User: The target is a bacterial DUF1905 domain-containing protein: MASICFTPTIKKRGINPYVLVSATLAAQLKENWRKPLPVLVQVNSKPEPPWRINMMPAGDGSFYLYLSGEVLKASNTKVGSVVDVKLQFDANYKPGPVHPMPTWFSEALAQNQLAQQGWDELIPSLQKEILRYITRLKSIEAQSRNTQLAIHVLAGGKGRFLARSWNE

The starting design is an 80-residue minibinder: NAQEEMEELLEAASEFLEDFQYDPFDPEFRYEAREDMEEINQELRKRLEASGDELSPELREDVEEFREMLEEWIAWLDEQ

A model of the two together, with the target as the first chain:
Amino acid sequence: MASICFTPTIKKRGINPYVLVSATLAAQLKENWRKPLPVLVQVNSKPEPPWRINMMPAGDGSFYLYLSGEVLKASNTKVGSVVDVKLQFDANYKPGPVHPMPTWFSEALAQNQLAQQGWDELIPSLQKEILRYITRLKSIEAQSRNTQLAIHVLAGGKGRFLARSWNE
Amino acid sequence: NAQEEMEELLEAASEFLEDFQYDPFDPEFRYEAREDMEEINQELRKRLEASGDELSPELREDVEEFREMLEEWIAWLDEQ
Repeated sequence: MASICFTPTIKKRGINPYVLVSATLAAQLKENWRKPLPVLVQVNSKPEPPWRINMMPAGDGSFYLYLSGEVLKASNTKVGSVVDVKLQFDANYKPGPVHPMPTWFSEALAQNQLAQQGWDELIPSLQKEILRYITRLKSIEAQSRNTQLAIHVLAGGKGRFLARSWNE
Repeated sequence: NAQEEMEELLEAASEFLEDFQYDPFDPEFRYEAREDMEEINQELRKRLEASGDELSPELREDVEEFREMLEEWIAWLDEQ
């Protein structure tokens, strides 16, 4: 299984930290790959186990490797850091991490029959997005506010949640 | 205030893009993701037009760069 190492500077696009993986480096992982490229990632040897993600094609054979906040925290790095990146092609690609349903969110759903119904009808990827978002919020106040927003839109209410309009 | 609202919108949008990268091959998620990216891009544009002068120059630049990312991803999805 091919592995590459390189020493880039972390840059950003908008608010998203990334490193560019040159076409030459990407070809060592998988030749002539034009789709999102599944990789196992470590930045300065973190995290363990390696982080699983897809790199996004730039169109010229290079890829943007966008780095999650959790990876930056685990590696104690930030935009502007010069880092050691190790990549391996993830031949056994699996969907990203599963976020368990918090008790306070399941209780909020149970108290609103329409919201519970809306939750049960969501496609699994959107359920995962909601759970990832609410469990990563830093404060109890943000968690409570976003739980109330989620309950509202899941119950059929109009509003903005997860950067988009619901029930228009 | 407009600055805080835009920061929160960008954070939520950034989490959406991260989620897409975990499984860009899921046909159900791809179906909705393209539409969601377009909606997010349109909302960012509307807020820049309505309240852009109330945002710091740094945040305005971040929003514009993020919109460029979204447009690249939408274009890629349209080619698939």

Where does it sit?

Expert: Its three helices cover target strands and loops around I15, I53, M56, Y66 and A163, and reach a helix bearing E129, R132 and R136. All structures here are computed, and every statement about binding is a prediction from a modeled interface, not a measurement.

User: What does Y22Q do in the binder's first helix?

Expert: Y22 lies against target I53, G96 and P97 and hydrogen-bonds to W51 and, through its backbone, Y93. Predicted affinity is lower for the mutant. Glutamine keeps I53 and bonds to the target's R52 backbone but loses the other partners, suggesting that the broad aromatic ring fills this site better.

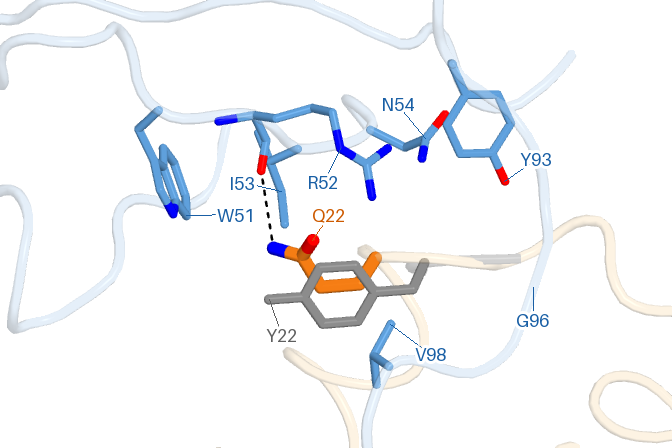
Y22Q near target W51, I53 and Y93, with the old side chain gray, the new one orange and target residues blue. Each close-up shows one of several predicted models, with close polar atoms joined by dashes; the text counts only contacts that most of the models share.

User: What about F16Y+D36E+F66W, one substitution per helix?

Expert: Binder F16 and D36 both rest on target R164, D36 with a salt bridge, while F66 meets target N16. The combination is expected to reduce affinity. W66 still meets N16, but Y16 and E36 have no lasting partners. Releasing R164 may be the cost, though the substitutions cannot be judged separately.

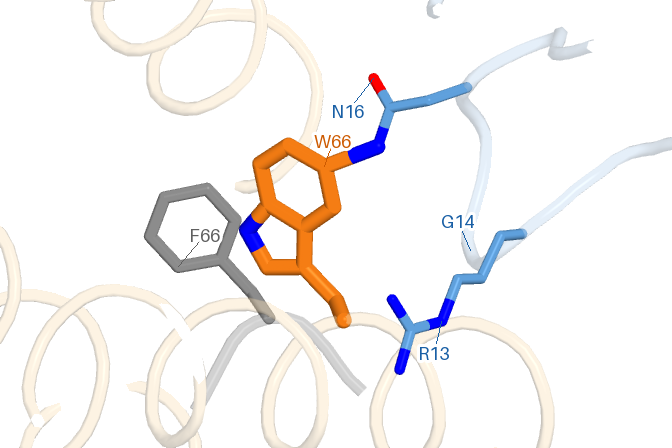
F66W beside target R13, G14 and N16.

User: And E18Q?

Expert: E18, in helix 1, sits against target S68. This substitution is predicted to be deleterious. Glutamine keeps that contact, so the local packing does not explain the result. The lost negative charge might matter near the target's arginines.

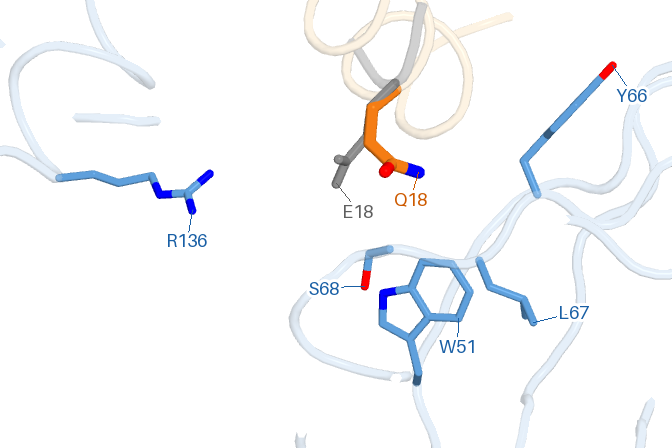
E18Q with target W51, S68 and R136.

User: How does D19Y fare?

Expert: D19, also in helix 1, forms a salt bridge with target R132 but presses against the similarly charged E129. Predicted affinity is higher, and this mutant becomes the baseline. Tyrosine lies along target K128 and E129 and hydrogen-bonds to the S125 backbone. Relief of repulsion and added packing probably outweigh the lost salt bridge.

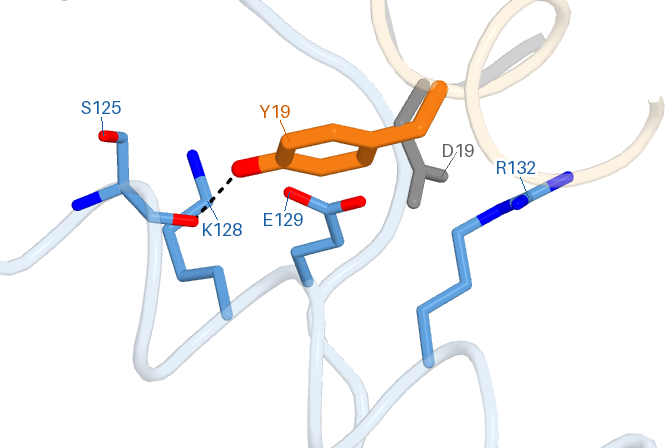
D19Y among target S125, K128, E129 and R132.

User: What happens with E68A on that baseline?

Expert: E68, in helix 3, only grazes target R13. The change is predicted to be neutral and is not kept. Alanine is just as peripheral, so the acid apparently contributes little.

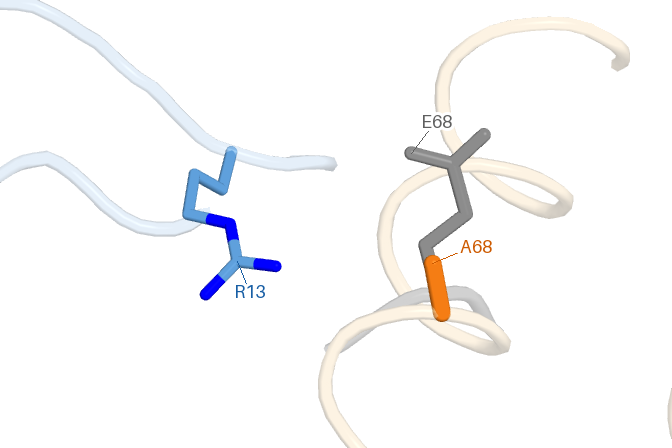
E68A next to target R13.

User: And F16W?

Expert: Binder F16 leans on target R164. Tryptophan is predicted to destabilize the complex greatly. It merely brushes target E129, while elsewhere in helix 1, L9 loses target A163 and E15 loses target R132 and Y133. The larger ring probably fits poorly and disturbs how the helix sits.

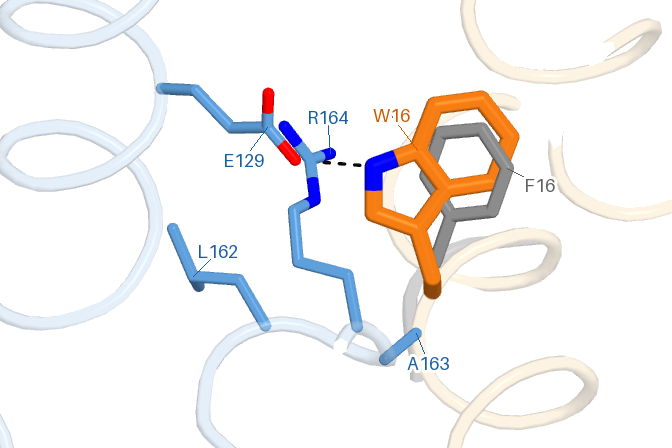
F16W with target E129, L162, A163 and R164.

User: What comes of Y19I+Y22Q+M69I?

Expert: Y19 contacts target S125, K128 and E129, Y22 occupies the target's W51 and I53 patch, and M69 in helix 3 covers target R13, N16 and Y66. Predicted affinity is far lower. I19 moves to target Y133 and Q22 to R136, while I69 keeps methionine's partners. Losing the tyrosines' packing and hydrogen bonds is a plausible cause, consistent with Y22Q alone, but each substitution's share is unknown.

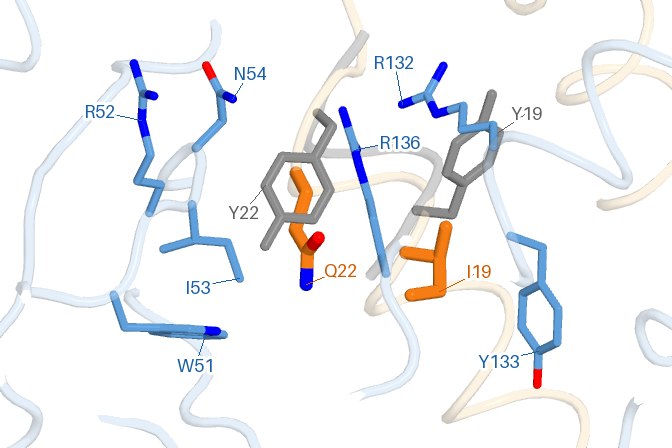
Y22Q and Y19I near target W51, I53, Y133 and R136.

User: How about E8K+L10F+E43D?

Expert: In the baseline, E8 forms a salt bridge with target R145, L10 touches target I15, and E43 in helix 2 pairs with target R160. This mutant is expected to reduce affinity sharply. F10 reaches target G14 and I15, but K8 and D43 hold no steady contacts, and the binder shifts position. Reversing one charge and shortening another acid's reach may be responsible, although the bulkier F10 could contribute.

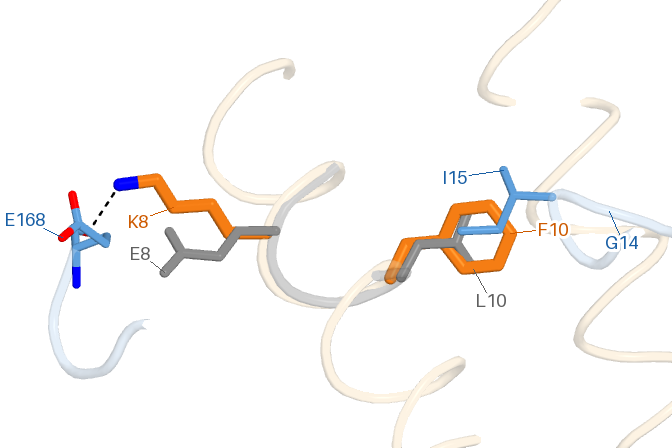
L10F and E8K with target G14, I15 and E168, the old binder overlaid on the new pose.

User: What does E8G do by itself?

Expert: It removes the helix 1 acid that pairs with target R145, and is predicted to be deleterious. Glycine finds no partner, and binder L9 and E15 also lose contacts. The missing salt bridge is a likely reason, perhaps compounded by glycine's tendency to loosen helices.

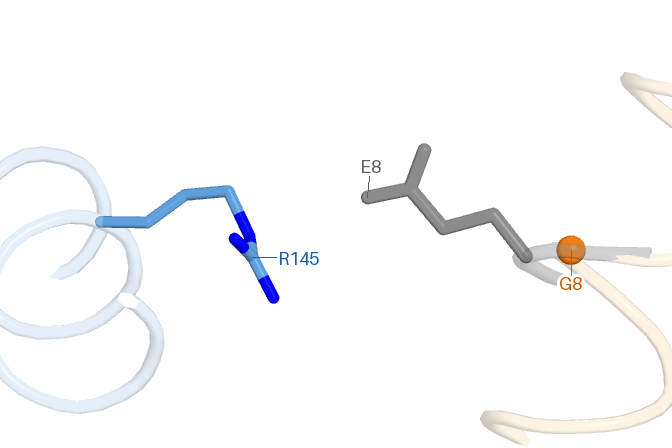
E8G opposite target R145.

User: And E11Y?

Expert: E11, in helix 1, makes only glancing contact with target I15. Predicted affinity is about the same, so the baseline stands. Tyrosine does settle against target Y133 and L137, a reminder that added contact need not bring a gain.

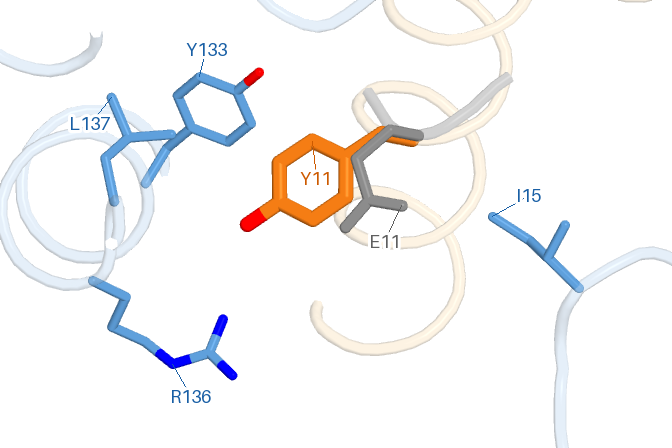
E11Y near target I15, Y133 and L137.

User: What about F25G+F66E+M69I?

Expert: F25, in the loop after helix 1, rests on target K35 and P36. In this baseline F66 only skims target G14 and N16, and M69 covers target R13, N16 and Y66. Together the substitutions are predicted to stabilize the complex, and all three join D19Y in the baseline.

The G25 backbone hydrogen-bonds to target Y93, E66 bonds to target N16 and the I15 backbone, and I69 stays on target R13 and Y66. Glutamate may suit that polar edge better than a loosely placed ring, and glycine may let the loop settle, but no single substitution can be credited.

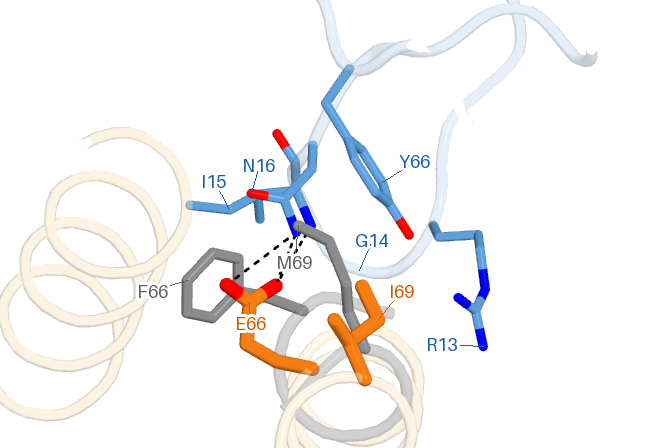
M69I and F66E with target R13, I15, N16 and Y66.

User: How does Q21L compare with this baseline?

Expert: Q21, in helix 1, nestles among target I53, M56 and Y66, with its backbone hydrogen-bonded to N54. Leucine is predicted to be neutral and is not carried forward. It preserves all those interactions, which suggests that the side-chain amide is dispensable.

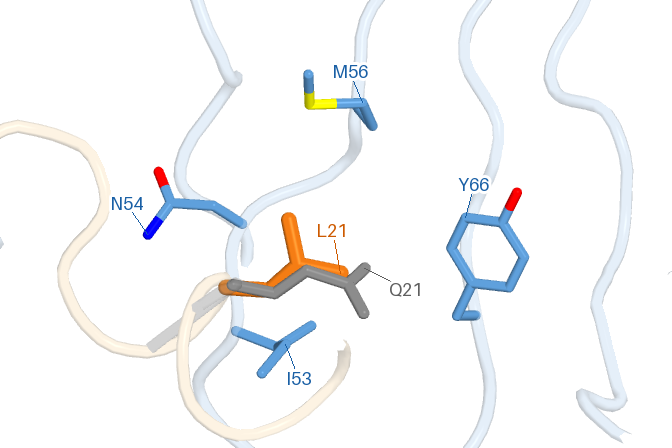
Q21L among target I53, N54, M56 and Y66.

User: And Q21P+Y22W+D36W?

Expert: Q21 holds the contacts just described, and Y22 now hydrogen-bonds to target W51 while touching I53 and R136. D36 meets target A163 and forms a salt bridge with R164, though it lies near E129. The set is predicted to be strongly deleterious.

P21 keeps the bonds to target N54 but loses M56 and Y66. W22 touches target W51 and R132 and bonds through its backbone to Y93, but lacks the W51 hydrogen bond. W36 lies on target R164 with no salt bridge. Any of these losses could matter, as could proline straining the helix.

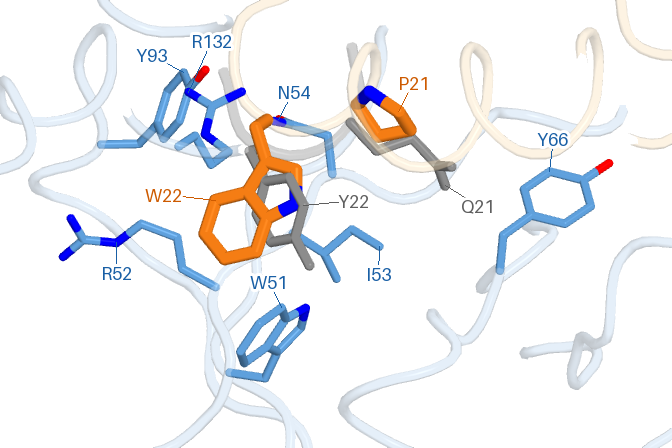
Y22W and Q21P near target W51, I53, N54 and R132.

User: What does I69K do?

Expert: Binder I69 sits on target R13 and Y66. With lysine, predicted affinity is much lower. K69 keeps those partners and adds hydrogen bonds to target N16 and the R13 backbone, but binder E66 loses its bonds to target I15 and N16. Lysine probably competes with E66 while placing positive charge beside an arginine.

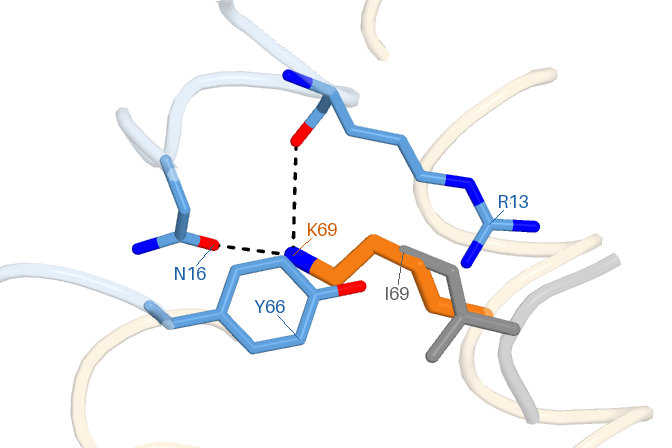
I69K beside target R13, N16 and Y66.

User: And E11Q?

Expert: Binder E11 still scarcely reaches target I15. The substitution is expected to leave affinity essentially unchanged and is not adopted. Glutamine is equally marginal, which, together with E11Y, points to a tolerant position.

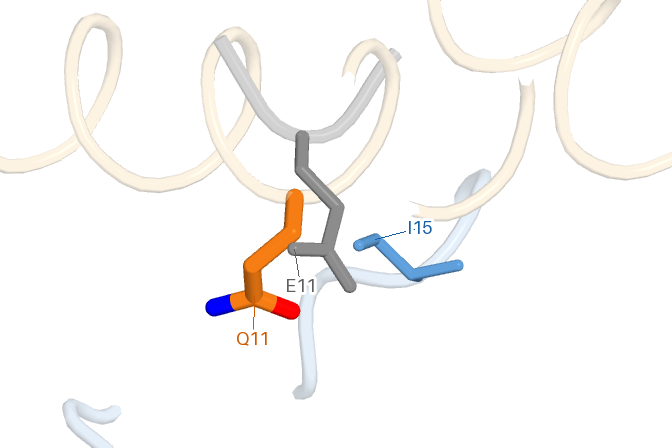
E11Q next to target I15.

User: Which design comes out best overall?

Expert: The one carrying D19Y+F25G+F66E+M69I, with a confidently modeled interface and far higher predicted affinity than the start: NAQEEMEELLEAASEFLEYFQYDPGDPEFRYEAREDMEEINQELRKRLEASGDELSPELREDVEEEREILEEWIAWLDEQ

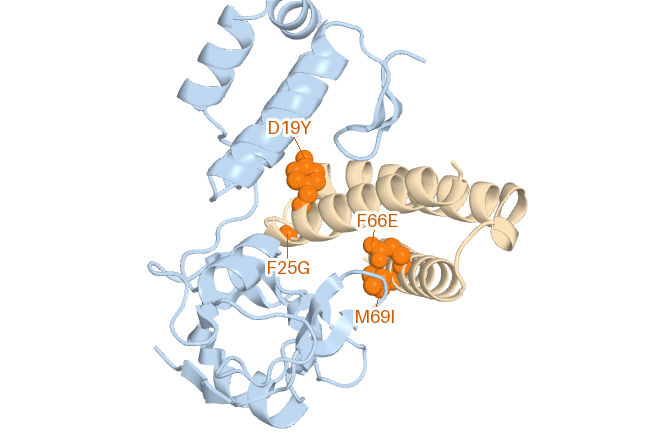
The whole final complex, with the target pale blue, the binder pale orange and the side chains that differ from the start as orange spheres.

User: What does this target want from a binder?

Expert: The predictions favor aromatic residues along binder helix 1: phenylalanine at 16 near target A163 and R164, tyrosine at 19 against the helix bearing target E129, and tyrosine at 22 on target W51 and I53. Binder position 21 accepts glutamine or leucine, which fit against target I53, M56 and Y66 while the backbone bonds to N54.

They also favor, as a set, glycine at binder 25, glutamate at 66 facing target I15 and N16, and isoleucine at 69 over target R13 and Y66. The binder's acids at 8 and 18 appear worth keeping, as do those at 36 and 43 on the weaker evidence of combined substitutions. Positions 11 and 68 look tolerant.

The predictions argue against aspartate at binder 19 beside target E129, tryptophan at 16, glutamine at 22 and lysine at 69. A new contact is best judged alongside what it costs the neighboring residues.